# Mutating a minibinder against a Zunongwangia DUF4174 protein

The surface covered by this 84-residue, three-helix minibinder was a patch of loops and short helical stretches, mixing hydrophobic and charged side chains, on a DUF4174 domain-containing protein from Zunongwangia. Every structure and binding effect described here was computed rather than measured.

Target sequence: MKFLAITILSIMALGNMNAQDNDSYLWENRLVLMLTNSIENSDFKEQLGEFRNKEEELEDRKIVVYQVTPKKYATGISDTPDWNKGDNFYEKFKKSNTPFEIILIGLDGGTKMRKKEFIPADEIFEKIDSMPLRRAELNALKKS

Starting binder: SEEMKEKIKKIMEKIEIALYKAYKRGILSKQTASAIASEVANKFEGGDENGVSIEDTDDEEKLEKFYEKLEELFEKLERLLESN

At the start, the binder's first helix lay against target Trp27, Glu28, Asp108, Pro132, Leu133 and Arg135. Its second helix met target Leu26, Trp27 and Asp108, and a few contacts reached the target's N-terminal segment. Each trial mutated the best design so far and was compared with it.

## Tyr23Met + Lys43Val + Leu70Tyr

In the first helix, binder Tyr23 rested on target Trp27 and hydrogen-bonded to Glu28. Binder Lys43 lay against target Phe3, which Leu70 only grazed. This variant was predicted to be a much weaker binder and was dropped. It had no reliable pose. Methionine lacks tyrosine's ring and hydroxyl, a plausible cost, although the other mutations may have contributed.

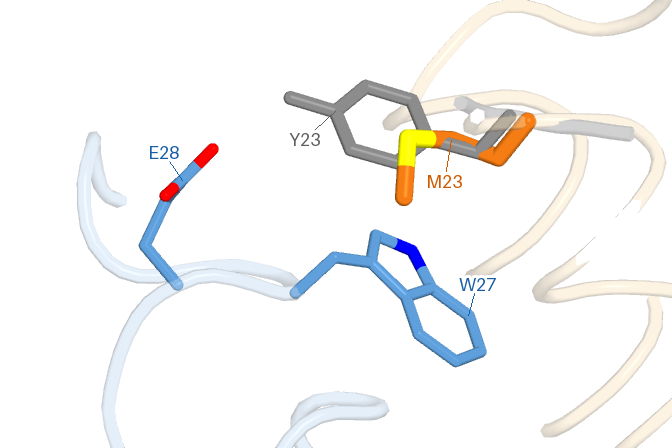
Tyr23Met beside target Trp27 and Glu28, with the old side chain gray, the new one orange and target residues blue. These views use one predicted model apiece and draw its polar contacts as dashes; the text counts only contacts that most of the models share.

## Glu13Asp + Leu73Lys

Binder Glu13, in the first helix, touched target Pro132 and formed a salt bridge with Arg135, while Leu73, in the third, brushed target Leu4. Modeled together, the mutations appeared to enhance binding, and both were kept. In a shifted pose, Asp13 retained Pro132 without the salt bridge, and Lys73 made no lasting contact. These contacts did not explain the gain.

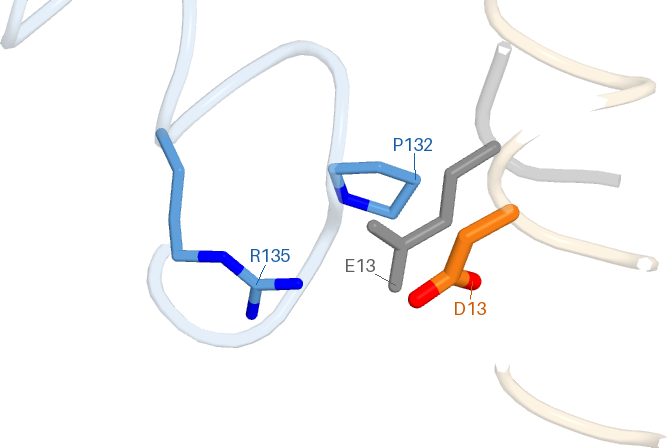
Glu13Asp with target Pro132 and Arg135.

## Asp13Tyr + Leu80Phe

Binder Asp13 sat on target Pro132, and third-helix Leu80 had no regular contact. The predicted result was a loss of binding, so neither mutation was kept. Tyr13 still met Pro132 and Phe80 reached target Leu4, but the binder moved. Its Glu16 and Asn42 gained polar contacts with target Lys112 and Thr111, while Glu16 left target Pro132 and Lys30 left target Leu26. The added bulk may have displaced it from a better fit.

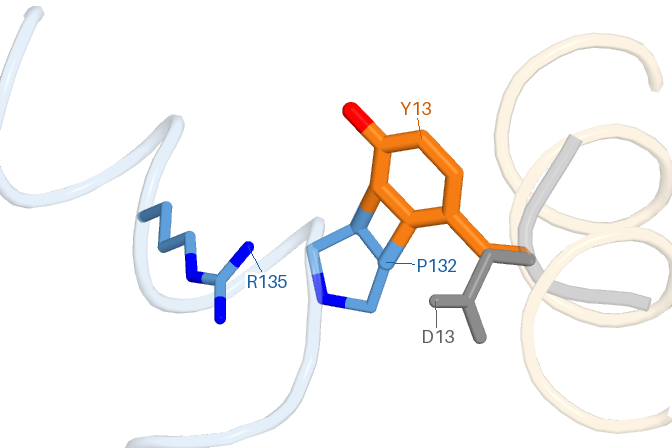
Asp13Tyr with target Pro132 and Arg135.

## Ile17Leu + Ile27Arg

Binder Ile17, in the first helix, lay against target Pro132, whereas Ile27 occupied a loop without steady target contact. With these mutations, the binder's hold was predicted to loosen sharply, and they were discarded. No dependable pose emerged. Leucine's different branching may have fitted the proline poorly, or arginine may have disturbed the binder's loop.

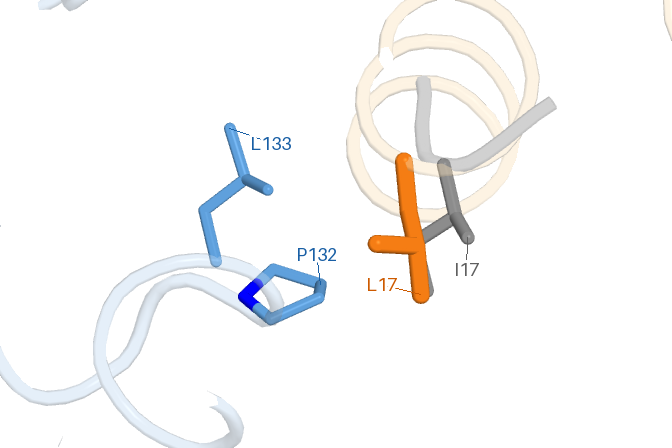
Ile17Leu with target Pro132 and Leu133.

## Leu19Asp + Leu28Tyr + Ala37Leu

Binder Leu19 grazed target Trp27, loop residue Leu28 had no stable contact, and second-helix Ala37 sat against target Asp108. Predicted binding afterwards was far weaker, and the set was dropped. The complex could not be modeled with confidence. Leucine may have been too large beside Asp108, though replacing hydrophobic Leu19 with a charge could also have destabilized the binder.

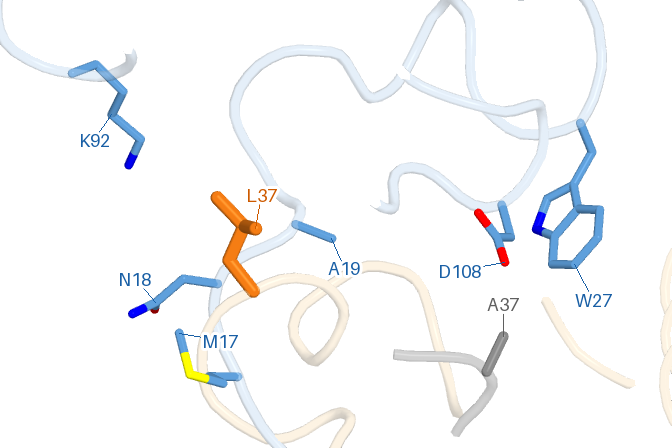
Ala37Leu laid onto the earlier pose, among target residues including Trp27, Lys92 and Asp108.

## Gly47Pro + Glu49Asn

Binder Gly47 and Glu49 lay in the loop after the second helix, neither in steady contact with the target. This form was predicted to perform better than the best design so far and replaced it. The pose shifted, but neither new residue engaged the target. Any benefit was presumably indirect, perhaps from proline stiffening the loop or from the removal of a negative charge.

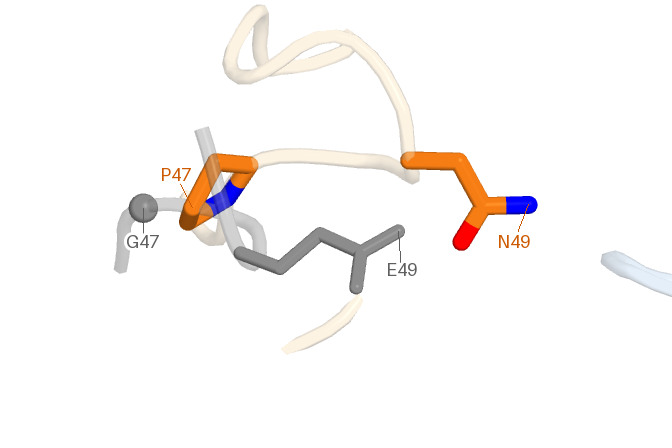
Gly47Pro and Glu49Asn, with no target residue near enough to be drawn.

## Glu16His + Lys30Ser + Lys73Leu

First-helix Glu16 touched target Trp27, Asp108, Pro132 and Leu133, despite sharing Asp108's charge. Second-helix Lys30 lay on target Leu26 and hydrogen-bonded to the Asp23 backbone and, through its own backbone, to Trp27. Binder Lys73 skimmed target Thr7 and Ile11.

The variant was a weaker binder in the prediction and was set aside. His16 lost Leu133, Ser30 lost the Asp23 bond, and Leu73 had no steady contact. Removing the charge repulsion and gaining a salt bridge from binder Lys24 to target Glu28 apparently did not compensate.

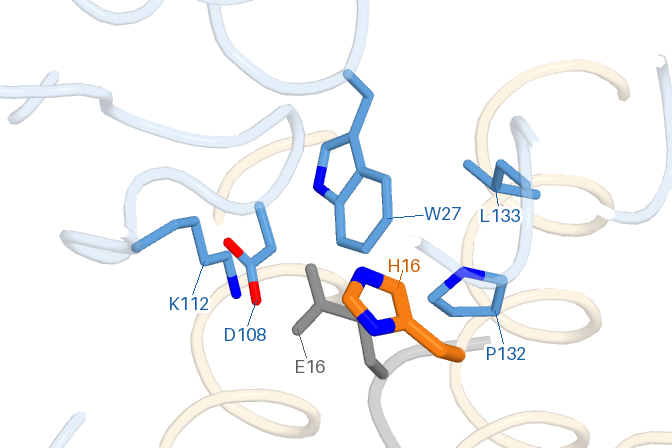
Glu16His with target Trp27, Asp108, Lys112, Pro132 and Leu133.

## Glu16Met + Tyr23Asn + Phe66Trp

Binder Glu16 and Tyr23 both touched target Trp27, with Glu16 also reaching Asp108, Pro132 and Leu133, and Tyr23 bonding to Glu28. Third-helix Phe66 had no regular contact. In the model, the combination appeared to impair binding, and it was dropped. As the pose moved, Met16 kept only Asp108 and Leu133, Asn23 kept Trp27 but lost Glu28, and Trp66 stayed off the target. Thinner coverage of the patch was a likely cause.

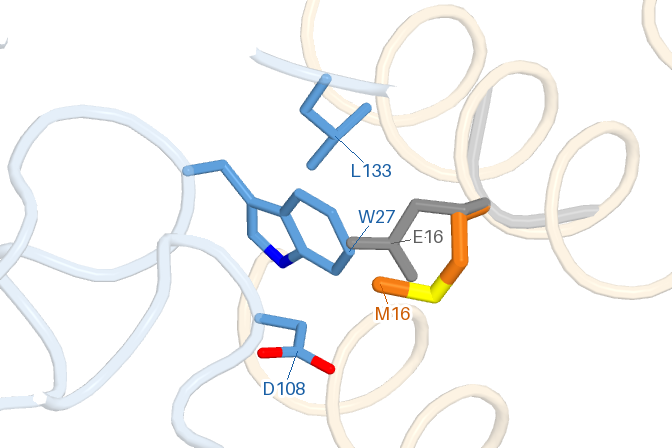
Glu16Met with target Trp27, Asp108 and Leu133, the old binder laid onto the new pose.

## Ile17Leu + Lys62Phe

Binder Ile17 rested on target Pro132, and third-helix Lys62 made no lasting contact. A large loss of binding was predicted, and the pair was rejected. No trustworthy pose was found. Ile17Leu had now fared badly with two different partners, suggesting that isoleucine's shape mattered here, although the mutation was never tested alone.

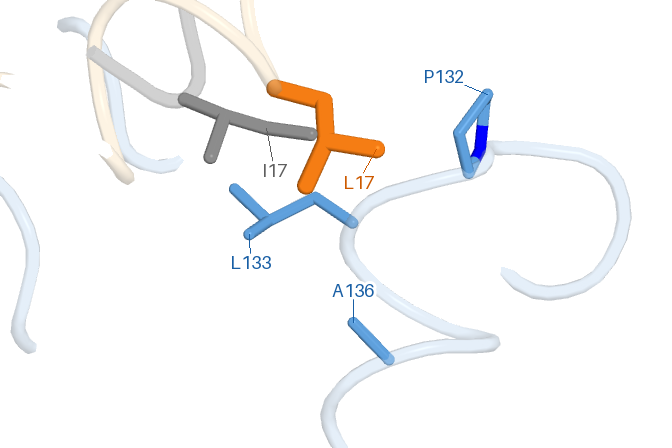
Ile17Leu with target Pro132, Leu133 and Ala136.

## Lys69Tyr + Leu80Phe

In the binder's third helix, Lys69 had no steady contact and Leu80 just reached target Ile8. The modeled hold loosened greatly with these mutations, and neither was kept. The pose changed, with neither ring settling on the target. The contacts offered little explanation, but Leu80Phe had now accompanied two losses and may have disturbed the binder's own packing.

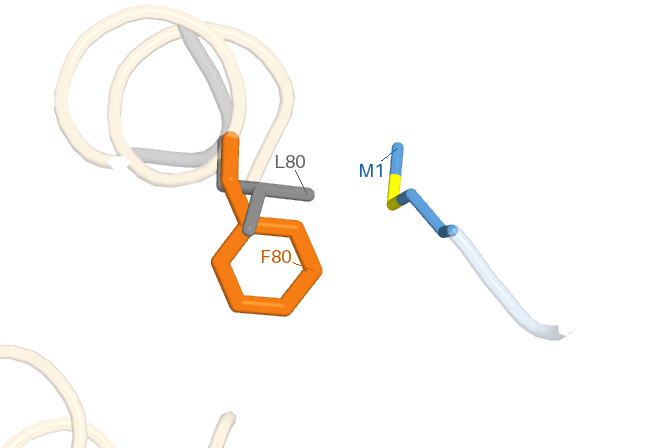
Leu80Phe with target Met1, the old binder laid onto the new pose.

## Asp13Ala + Tyr23Leu

In the best design so far, binder Asp13 touched target Pro132 and formed a salt bridge with Arg135, while Tyr23 met target Trp27 and Glu28. Computed binding after the mutations was much weaker, and they were discarded. There was no reliable pose. Stripping polar contacts from both ends of the first helix's binding face may have left it poorly anchored.

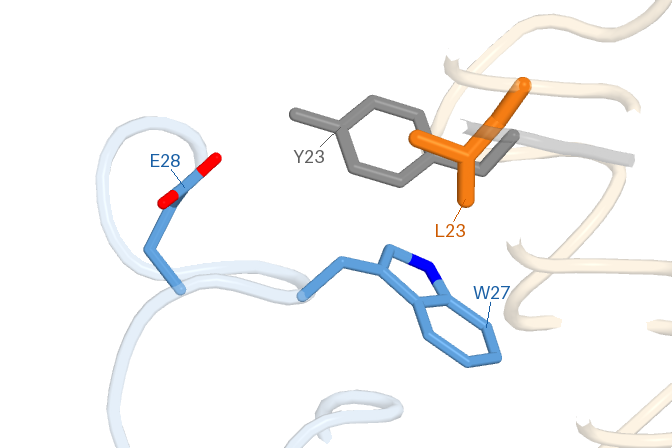
Tyr23Leu with target Trp27 and Glu28.

## Ile27Val + Ser38Ile + Glu82Ala

None of binder Ile27 (loop), Ser38 (second helix) or Glu82 (third helix) touched the target consistently. The new form was predicted to outperform the best design so far, and all three mutations were carried forward. In a shifted pose, Ile38 lay on target Gly109 and Gly110, while Val27 and Ala82 stayed clear. Glycines leave backbone open for a hydrophobic side chain to cover, making Ile38 the likeliest contributor, though it was not isolated.

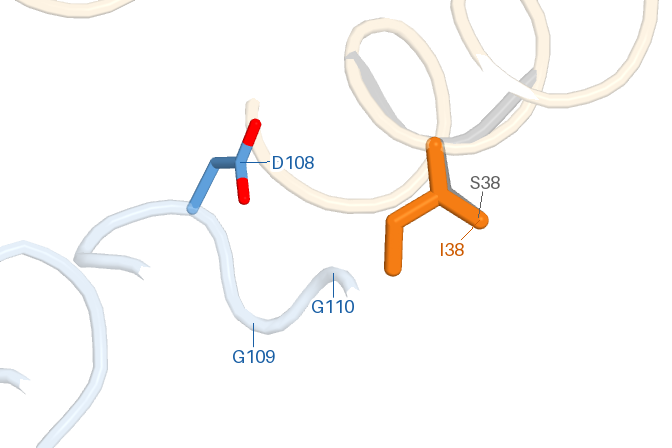
Ser38Ile with target Asp108, Gly109 and Gly110, the old binder laid onto the new pose.

## Lys69Glu + Lys76Gln

Binder Lys69 and Lys76, both in the third helix, lacked steady target contacts. The variant was about the same in predicted binding and was not adopted. The pose shifted, with Gln76 grazing target Leu4 and Glu69 making no regular contact. Charge at these peripheral positions seemed to matter little.

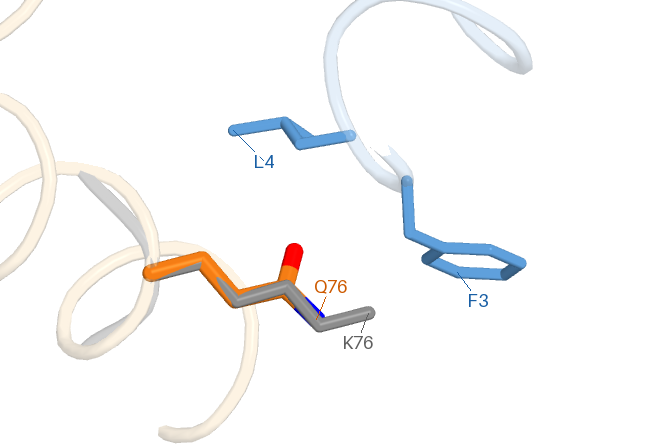
Lys76Gln with target Phe3 and Leu4, the old binder laid onto the new pose.

## Glu16His + Lys30Ser

Binder Glu16 touched target Trp27, Asp108, Pro132 and Leu133, and Lys30 engaged target Asp23, Leu26 and Trp27. This pair appeared to impair modeled binding and was dropped. His16 kept all four neighbors and added a hydrogen bond to Asp108, but Ser30 lost Asp23 and binder Ile38 lost target Gly109. Despite small packing gains elsewhere, the second helix may have sat less well.

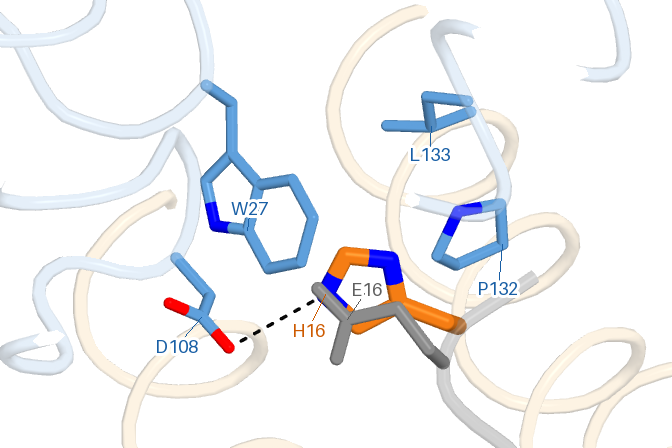
Glu16His with target Trp27, Asp108, Pro132 and Leu133.

## Thr57Ser + Lys69Glu

Neither binder Thr57, in a loop, nor third-helix Lys69 had a lasting target contact. The prediction was essentially no change in binding, so the best design so far stood. Although the pose shifted, both new residues stayed off the target, which probably explained the tolerance.

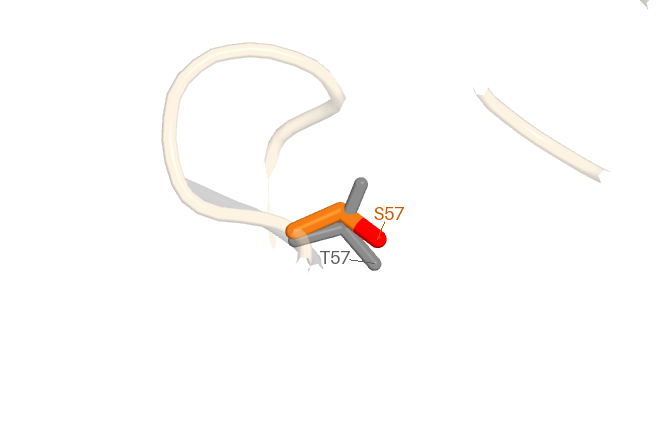
Thr57Ser, the old binder laid onto the new pose, with no target residue near enough to be drawn.

## Ala35Tyr + Ala41Asp

Binder Ala35 and Ala41 lay in the second helix without steady target contacts. With both mutated, the predicted hold stayed about level, and they were not kept. In a shifted pose, Tyr35 met target Ile8 and Met12, while Asp41 formed a salt bridge with target Lys112 but approached the like-charged Asp108. Attraction and repulsion may have canceled out.

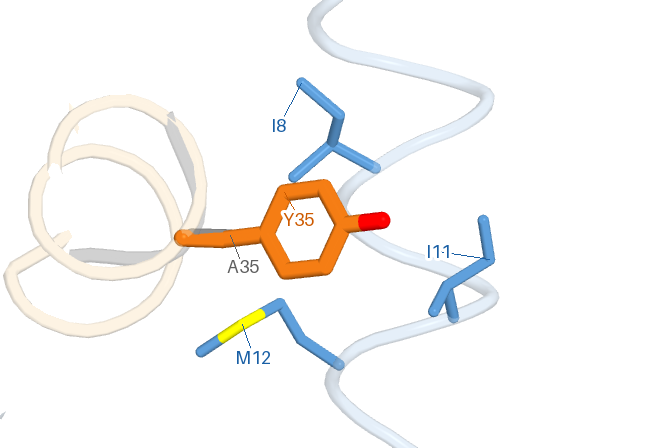
Ala35Tyr with target Ile8, Ile11 and Met12, the old binder laid onto the new pose.

## Lys30Ser + Lys69Glu + Lys76Gln

Binder Lys30 engaged target Asp23, Leu26 and Trp27, while Lys69 and Lys76 had no regular contacts. Predicted binding was about the same, and the set was not adopted. Ser30 lost Asp23 but kept Leu26 and the backbone bond to Trp27, against which binder Leu19 and Ala37 now also settled. Since Lys69Glu + Lys76Gln had been neutral, Lys30Ser seemed tolerable, pointing to Glu16His as the likelier cause of the losses when those two were combined.

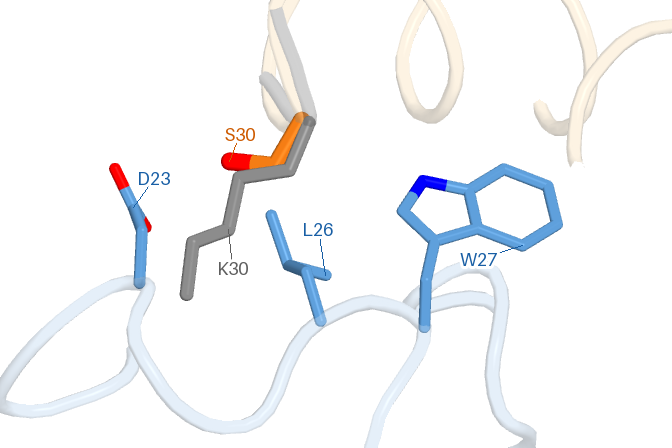
Lys30Ser with target Asp23, Leu26 and Trp27, the old binder laid onto the new pose.

## The final design

The best design overall carried Glu13Asp + Ile27Val + Ser38Ile + Gly47Pro + Glu49Asn + Leu73Lys + Glu82Ala. It was predicted to bind far better than the starting design, with a confidently modeled interface.

Final binder: SEEMKEKIKKIMDKIEIALYKAYKRGVLSKQTASAIAIEVANKFEGPDNNGVSIEDTDDEEKLEKFYEKLEEKFEKLERLLASN

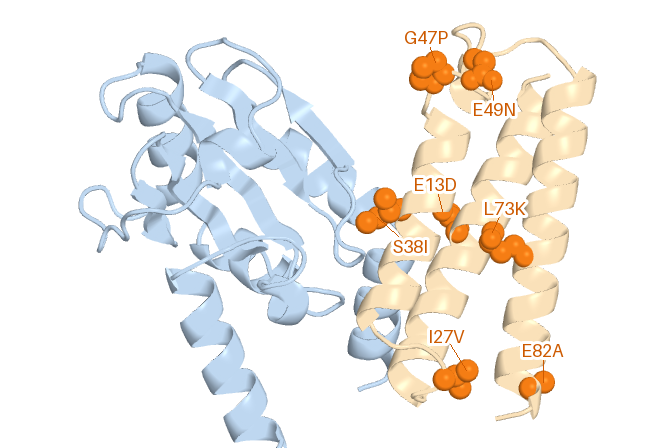
The final complex, with the target pale blue, the binder pale orange and side chains that differ from the start as orange spheres.

## What this target wants from a binder

The predictions favored enclosing target Trp27 with binder Glu16, Tyr20, Tyr23 and Ala33, and covering target Pro132 and Leu133 with Asp13, Glu16, Ile17 and Tyr20. They favored a short acidic side chain at binder position 13, glutamate at 16 despite the nearby target Asp108, isoleucine at 17 and tyrosine at 23. Mutations always came in groups, so these preferences remained inferences.

On the second helix, the favored designs placed small residues against target Asp108, with Ser34 bonding to its backbone and Ala37 beside it, and set hydrophobic Ile38 over target Gly109 and Gly110. Binder Gln31 hydrogen-bonded to target Asp23. Position 30 met target Leu26 and bonded to Trp27 through its backbone, which serine could do as well as lysine.

The predictions argued for avoiding replacement of binder Glu16, Ile17 or Tyr23, bulk at 13 or 37, and phenylalanine at 80. New contacts with the target's N-terminal segment or Lys112 brought no predicted gain, whereas a pair of loop mutations away from the interface did.